# A nanobody against the threonine dehydratase IlvA, swap by swap

Let's begin with the surface our binder covers: a short helix, the loops at either end of it, and a neighbouring strand. This patch belongs to the biosynthetic L-threonine dehydratase IlvA from the Terrabacteria group, and the binder is a nanobody of 121 residues. Every structure and binding effect I describe is inferred by computation, and none has been measured.

The target sequence is: MLDLGGNNDVSRYGEILERSLVHLGLKHYFLVDFPQEPGALRRFLDQVLGPNDDITLFEYVKRNNRETGEALVGIELGSAAELDGLLARMRATDLHIEVLEPGSPAYRYLL

Our starting nanobody is: EVQLLESGGGEVQPGGSLRLSCAASGFTVSSYHMTWYRQAPGKQREWVSTIYKIGVIEWAESVKGRFTISRDNAKNTLYLQMSSLRAEDTAVYYCAADKRVSDPYDAADYWGQGTLVTVKP

The predicted pose of the binder on its target:
């Protein structure tokens, strides 16, 4: 059974699916400067996620061996058409958010 | 049928410890964002801690360093380990499951019945 036939037992299905979702505009990655307070992630997700979106990745980023409050955030969309809405809700926050474009140096370094 | 069944509540002295359990059926706990809430008599429900489906954990400031949320995917159970308990921790504790996080819709997709924790002098 080949991994291309949907066989989850022996395939690298997760990696193939991940790349496909990014290519289809369904997975996006961001650098977000979070305040150092409890519940910051919950409030962010509540403010920015649409009803068919969800978080898929969260990792704090260290720069020069220092904790910065900056986090790598992955979000999966229910459809690619929802990206503009997601970005608008992000701009409405008071957080500094950088969109990581596929192929950019930051994307390649962090992902 | 989806069910969340809390247990482990009871009476404890200040400084004591309790472990709450929330057995889930009808869904897999790792596929949902799992949350503990609490509600003292006459007060609004308070968020305690969330373990997101991706494994990230957040705590309310009031319980930071004292409460630990965890899940056991094999037993399909959510836990809240409480230590250094104080009188203000007295409340009914609820576990909740959400497919998506949404603040304007504070109602979770699924709620347990609650378990009472009483911290007595």
């Amino acid at each position: 059974m080949l991994d291309l036939g949907g066989n989850n037992d022996v395939s690298r299905y997760g990696e193939i699916l991940e790349r496909s979702l990014v290519h289809l505009g369904l997975k996006h990655y961001f650098l977000v400067d979070f305040p150092q307070e409890p519940g910051a992630l919950r409030r962010f997700l509540d403010q920015v996620l649409g009803p068919n979106d969800d978080i898929t990745l969260f990792e704090y980023v260290k720069r020069n061996n220092r904790e910065t409050g900056e986090a790598l955030v992955g979000i999966e969309l229910g459809s690619a058409a929802e990206l503009d809405g997601l970005l608008a809700r992000m701009r409405a926050t008071d957080l500094h958010i950088e969109v990581l474009e596929p192929g950019s140096p930051a994307y390649r370094y962090l992902l | 049928e989806v069910q969340l069944l809390e247990s482990g509540g009871g009476e404890v002295q200040p400084g004591g410890s309790l472990r709450l359990s929330c057995a889930a059926s009808g869904f897999t706990v790792s596929s949902y964002h799992m949350t503990w809430y609490r509600q003292a008599p006459g007060k609004q429900r308070e968020w305690v801690s969330t373990i997101y489906k991706i494994g990230v954990i957040e705590w309310a400031e009031s319980v930071k360093g004292r409460f630990t949320i965890s899940r056991d995917n094999a037993k399909n159970t959510l836990y809240l380990q409480m230590s250094s308990l104080r009188a203000e921790d007295t409340a009914v504790y609820y576990c909740a499951a959400d497919k998506r996080v949404s603040d304007p819709y504070d109602a979770a997709d699924y709620w347990g019945q609650g378990t009472l924790v009483t911290v007595k002098p």

Numbering runs sequentially along each chain, without an antibody scheme. The target's helix spans Ala40 to Asp46, and its strand Asp54 to Phe58. The nanobody's framework and CDR2 cover the beginning of the helix, CDR2 also lies against the strand, and CDR3 reaches the helix's far end. We compare each mutant with the parent, meaning the best design up to that point.

## 1. His33Asn and Asp103Asn

In CDR1, His33 hydrogen-bonds to the target's Asp54. In CDR3, Asp103 bonds through its backbone to the target's Asp46, bringing like charges close together. Carrying both swaps, the binder is predicted to bind worse than the parent. No reliable pose emerges. Removing the charge looks harmless, so I suspect the shorter side chain at 33.

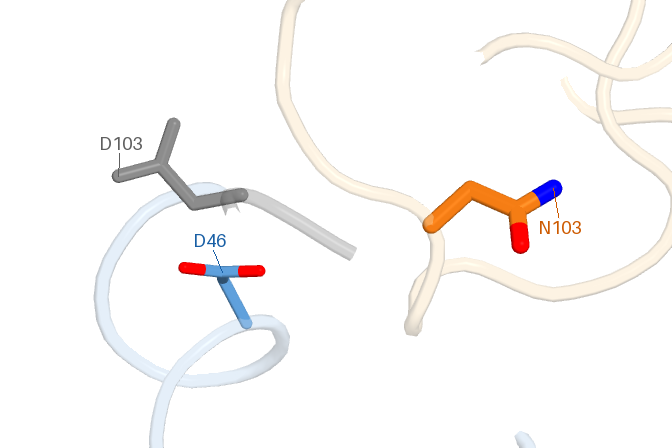
Asp103Asn is laid onto the parent's pose near target Asp46, with the old side chain gray, the new one orange and the target blue. Only one of the repeated predictions is pictured each time, with dashes for its possible hydrogen bonds; the text goes by what most predictions agree on, which may be fewer bonds.

## 2. Val56Glu and Ser102Thr

Val56 in CDR2 rests against the target's Phe58, while Ser102 in CDR3 grazes its Asp46. As a result of these swaps, predicted affinity is lost. The binder's placement is uncertain, but a carboxylate would plausibly be a poor partner for a hydrophobic ring.

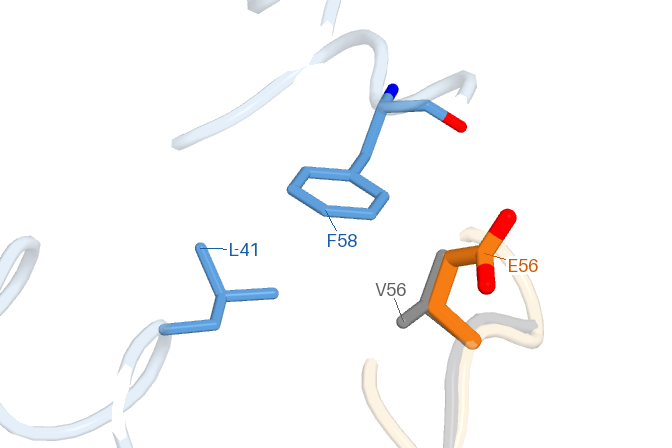
Val56Glu is overlaid on the parent's pose beside target Leu41 and Phe58.

## 3. Ile57Pro and Arg100Lys

Ile57 in CDR2 makes no lasting contact. Arg100 in CDR3 lies along target residues Asn52 to Asp54, bonding to the Asp53 backbone and forming a salt bridge with Asp54. Predicted affinity goes down, with no dependable pose to inspect. Proline may distort CDR2, so we cannot simply blame the lysine.

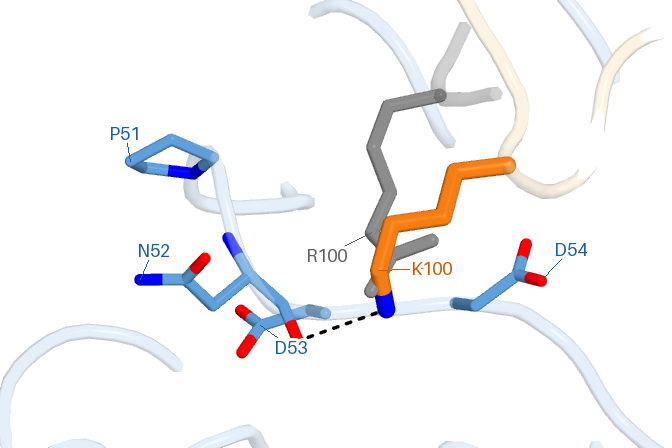
Arg100Lys appears with target Pro51, Asn52, Asp53 and Asp54.

## 4. Glu58Tyr and Arg100Tyr

Here we replace that same arginine along with CDR2's Glu58, which hydrogen-bonds to the target's backbone from Gly39 to Arg42. Next to the parent, this mutant is expected to bind worse. Its pose is unresolved. A carboxylate suits the exposed amides at the start of a helix, and tyrosine probably cannot cap them in the same way.

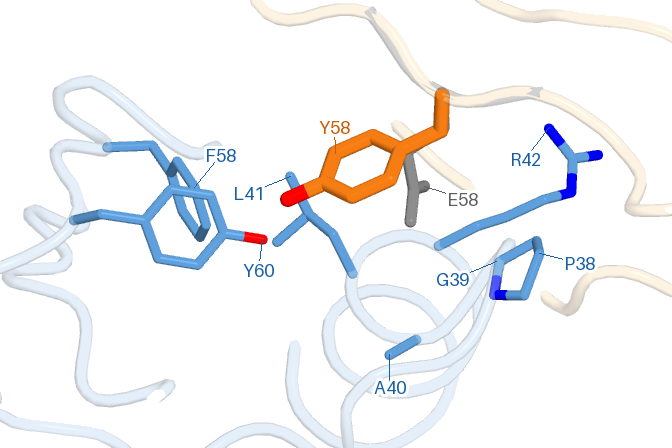
Glu58Tyr is placed on the parent's pose near target Pro38 through Arg42, Phe58 and Tyr60.

## 5. Arg100Lys and Val101Glu

Next to Arg100, the partner of target Asp54, the binder's Val101 leans on target Leu45. Our calculations indicate that swapping both disfavors complex formation. They give no trustworthy geometry, though putting a charge against leucine is a likely cost.

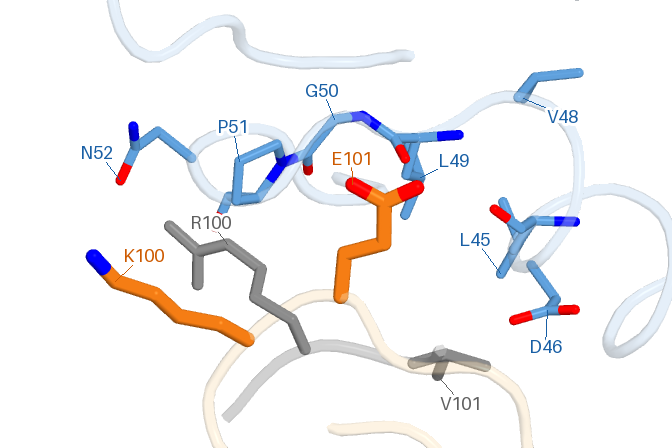
Arg100Lys and Val101Glu are overlaid on the parent's pose near target Leu45, Asp46 and Val48 through Asn52.

## 6. Thr50Ala and Ser102Lys

Thr50 in CDR2 hydrogen-bonds to the target's Arg42, and Ser102 just brushes its Asp46. With these swaps, the binder is modelled to bind worse than the parent. Lacking a firm pose, we can only reason from chemistry: alanine has no hydroxyl to offer Arg42, and lysine might repel it.

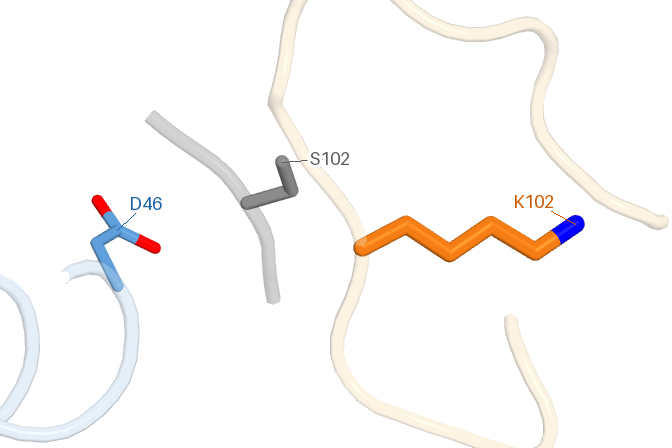
Ser102Lys is shown beside target Asp46.

## 7. Asp98Glu and Asp103Ser

Both aspartates sit in CDR3. Asp98 has no stable contact, while Asp103 bonds through its backbone to the like-charged Asp46 of the target. As a result of these swaps, a great deal of predicted affinity is gained, and this mutant becomes the parent.

Glu98 now forms a salt bridge with target Arg42, presumably because its extra methylene provides the reach. Ser103 keeps the backbone bond without the repulsion, and the binder's Ile54 gains contact with target Phe58. Either swap could account for much of the gain.

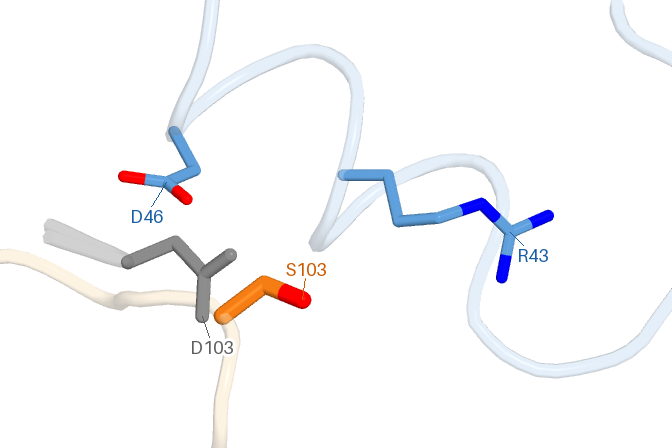
Asp103Ser is shown with target Arg43 and Asp46.

## 8. Pro104Asp and Tyr105Gly

Further along CDR3, Pro104 has no consistent target partner, and Tyr105 lies against target Arg42. Predicted affinity goes up, and we carry both swaps forward. Neither new residue holds onto the target, but the binder's Ser103 adds a hydrogen bond to target Asp46. Perhaps a more flexible loop settles better, since the swapped residues' own contacts don't explain the gain.

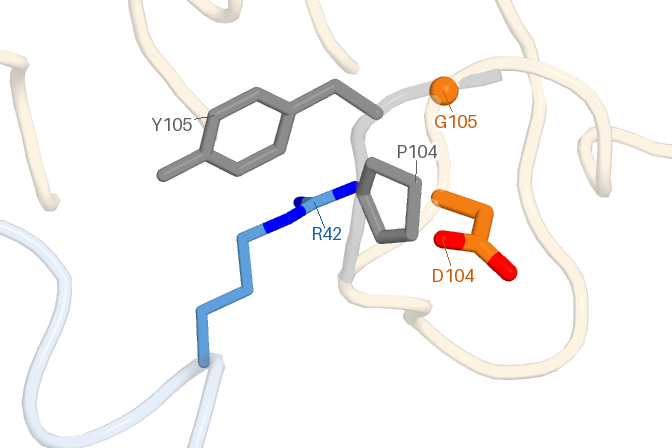
Tyr105Gly and Pro104Asp appear with target Arg42.

## 9. His33Asp and Ser102Thr

His33 bonds to target Asp54, and in this parent the backbone of Ser102 bonds to target Arg42. Compared with the parent, the mutant is predicted to bind worse.

Thr102 keeps its bond, but Asp33 disengages, probably repelled by Asp54. The binder also loses Glu98's salt bridge and Val101's contact with target Leu45, while its Arg100 switches from the backbone of target Leu49 to that of Asp53.

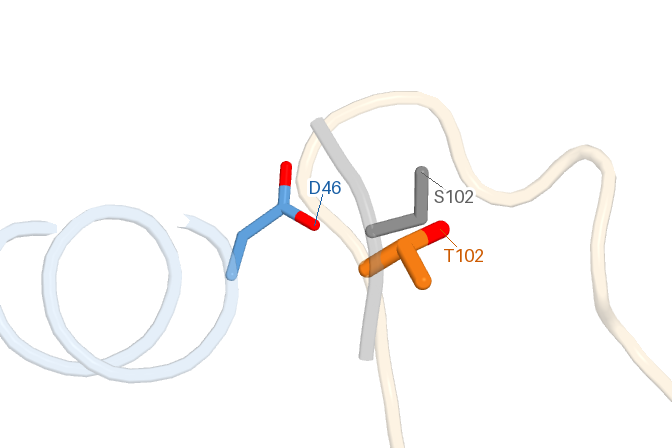
Ser102Thr is drawn next to target Asp46.

## 10. Ser102Asp and Ser103Lys

These CDR3 serines hold the target's helix, Ser102 at Arg42 and Ser103 at Asp46. Our calculations indicate that the swaps strongly disfavor complex formation, and no convincing pose remains. The new charges look complementary on paper, but small neutral residues may be what lets this loop's backbone approach the helix.

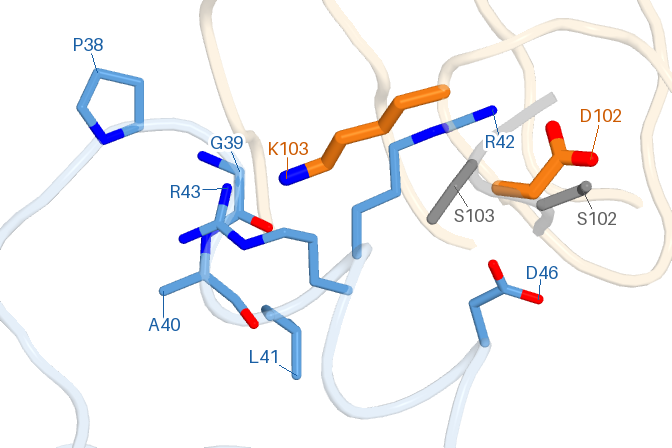
Ser103Lys and Ser102Asp are laid onto the parent's pose beside target Pro38 through Arg43 and Asp46.

## 11. Thr35Ser and Glu98Asp

Thr35 in CDR1 skims target Arg42, the residue with which Glu98 forms its salt bridge. Carrying these swaps, the binder is expected to bind worse than the parent.

Neither replacement engages the target. The binder's Thr50, Val101 and Ser102 also lose contacts with Arg42, although Val101 picks up target Leu49. Aspartate seems to have the charge for this job without the length.

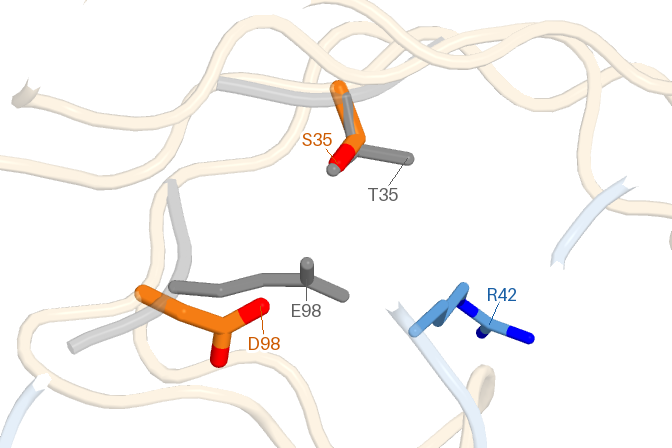
Glu98Asp and Thr35Ser are shown around target Arg42.

## 12. Trp59Leu and Arg100Tyr

Trp59 in CDR2 lightly touches target Pro38 and Gly39. Arg100 now bonds to the target's backbone at Leu49 and Gly50 and rests on its Pro51. As a result of the swaps, much predicted affinity is lost, and the binder cannot be placed reliably. Tyrosine may suit those backbone carbonyls less than a flexible, positive side chain does, or the aromatic ring at 59 may support the nanobody itself.

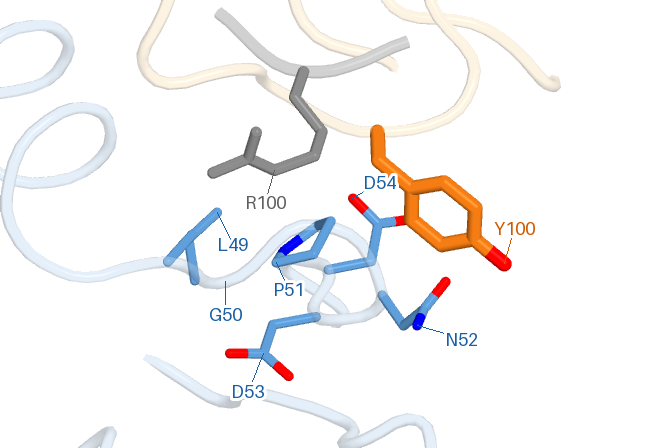
Arg100Tyr appears beside target Leu49 through Asp54.

## 13. His33Tyr and Glu98Asp

His33 partners target Asp54, and Glu98 partners target Arg42. For this pair of swaps, predicted affinity falls.

Tyr33 preserves the hydrogen bond, but Asp98 loses the salt bridge, and the binder's Thr50 again loses its bond to Arg42. New packing by the binder's Trp47, Tyr52 and Ser103 apparently fails to compensate. The shorter acid is the likelier cause.

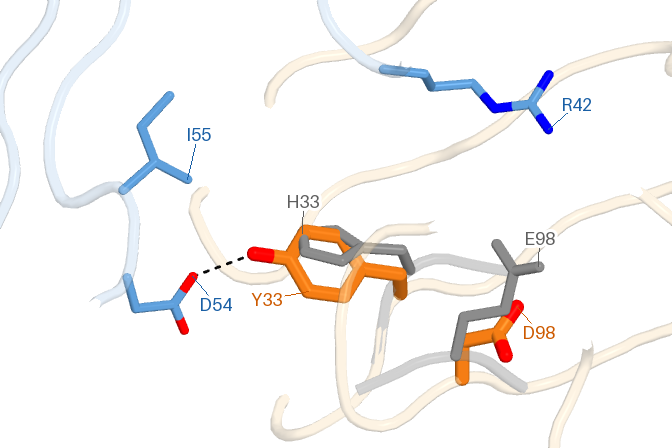
His33Tyr and Glu98Asp are drawn with target Arg42, Asp54 and Ile55.

## 14. Val56Ala and Ser102Leu

Val56 sits against target Phe58, and Ser102 makes its backbone bond to target Arg42. Next to the parent, this mutant is computed to bind worse.

Both contacts survive, Leu102 adds packing against target Asp46, and the binder's Trp47 reaches target Pro38. So the contacts don't explain the result. Alanine may cover the ring less well, or leucine may sit poorly beside a charge.

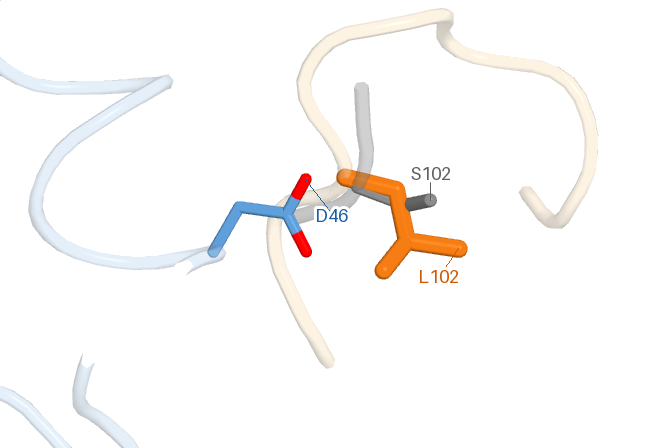
Ser102Leu is shown alongside target Asp46.

## 15. Thr50Lys and Glu58Val

Back in CDR2, Thr50 bonds to target Arg42, and Glu58 caps the start of the target's helix. Our calculations indicate that these swaps heavily disfavor the complex, leaving no credible pose. Valine cannot accept hydrogen bonds with its side chain, and lysine would bring a positive charge toward Arg42, so both are plausible causes.

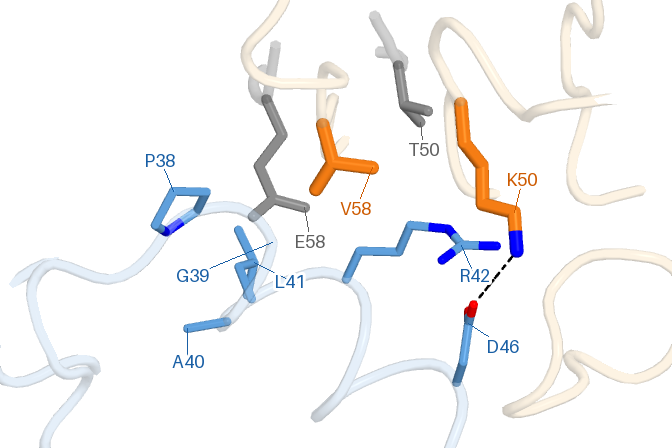
Glu58Val and Thr50Lys appear with target Pro38 through Arg42 and Asp46.

## 16. His33Glu and Thr35Ala

In CDR1, His33 bonds to target Asp54, while Thr35 only just meets target Arg42. With both swapped, the binder is predicted to bind worse than the parent.

Glu33 merely grazes target Ile55, Ala35 makes no lasting contact, and the binder's Thr50 and Glu98 lose their bonds to Arg42. As with aspartate, an acid at 33 probably conflicts with Asp54.

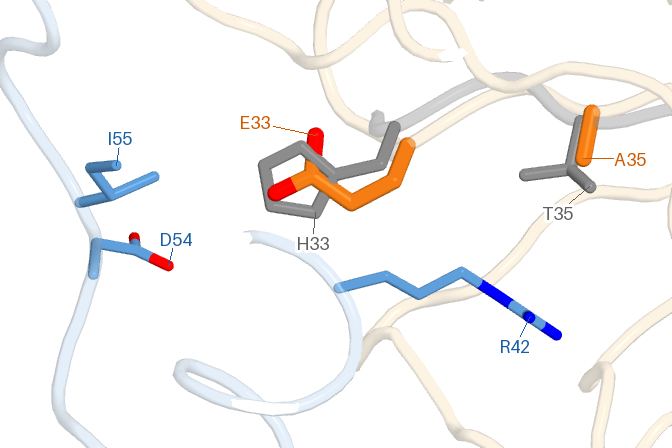
His33Glu and Thr35Ala are shown with target Arg42, Asp54 and Ile55.

## 17. Trp59Tyr and Asp104Ser

Trp59 brushes target Pro38 and Gly39, and the binder's Asp104 has no regular partner. As a result of these swaps, predicted affinity is essentially neither gained nor lost, so we keep the parent. Tyr59 makes the same light touch and Ser104 stays uninvolved, which suggests that these peripheral positions tolerate modest changes.

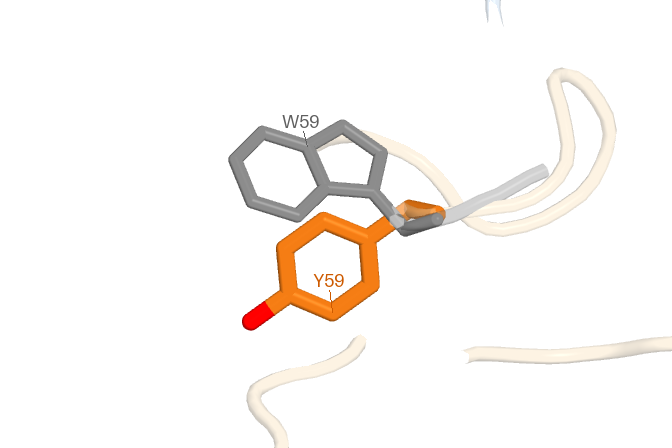
Trp59Tyr is shown with no target residue close enough to draw.

## 18. Arg100Lys and Val101Pro

Arg100 engages the target from Leu49 to Pro51, and Val101 lies against the target's Arg42 and Leu45. Predicted affinity rises, and both swaps are kept.

Lys100 rests on target Leu49 and bonds to its backbone, while Pro101 retains the Leu45 contact. Target Arg42 gains a hydrogen bond from the binder's Thr35 and packing from its Tyr52. Proline may hold the loop in a helpful shape. Recall that Arg100Lys also appears in two poorer mutants, so its value may depend on the parent and the accompanying swap.

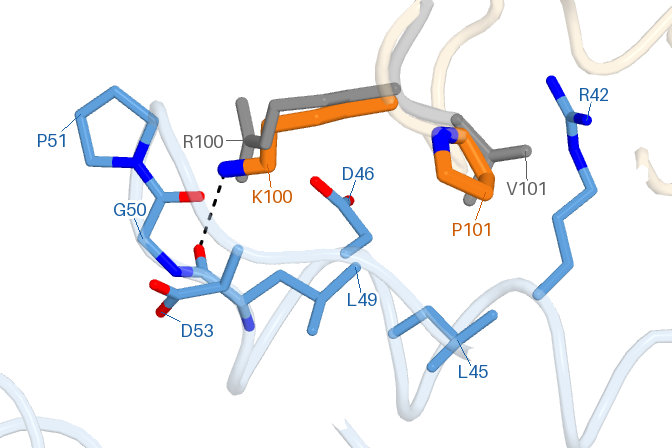
Arg100Lys and Val101Pro appear with target Arg42, Leu45, Asp46, Leu49 through Pro51 and Asp53.

## What this target wants from a binder

Mutant 18 ranks best overall and is predicted to bind far better than the start, with a confidently modelled interface. It carries Asp98Glu, Arg100Lys, Val101Pro, Asp103Ser, Pro104Asp and Tyr105Gly, all in CDR3.

Its sequence is: EVQLLESGGGEVQPGGSLRLSCAASGFTVSSYHMTWYRQAPGKQREWVSTIYKIGVIEWAESVKGRFTISRDNAKNTLYLQMSSLRAEDTAVYYCAAEKKPSSDGDAADYWGQGTLVTVKP

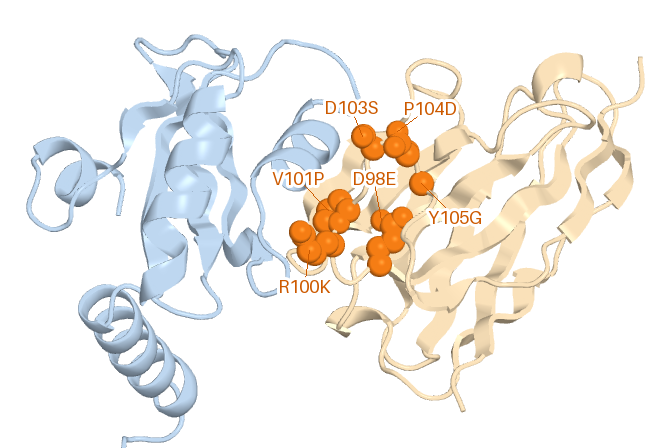
The whole final complex shows the target in pale blue and the binder in pale orange, with side chains that differ from the start as orange spheres.

So what should we take away? Above all, the predictions favor surrounding the target's Arg42. The binder does this with a glutamate at 98 long enough for a salt bridge, hydroxyls from Thr35, Tyr37 and Thr50, and the rings of Trp47 and Tyr52. Nearby, its Glu58 caps the helix.

Along the strand, they favor a hydrogen-bonding residue at binder position 33 and a lysine at 53 facing target Asp54, with the binder's hydrophobic Ile54 and Val56 covering target Phe58. In CDR3, they favor a flexible positive side chain at 100, a compact nonpolar one at 101 against target Leu45, and small neutral serines at 102 and 103.

The swaps all come in pairs, so each single-position lesson is an inference. With that caution, the predictions steer us away from acids facing the target's Asp46 or Asp54, charges against its Leu45 or Phe58, bulky or charged replacements for those serines, and any swap that shortens the binder's Glu98 or removes its Glu58.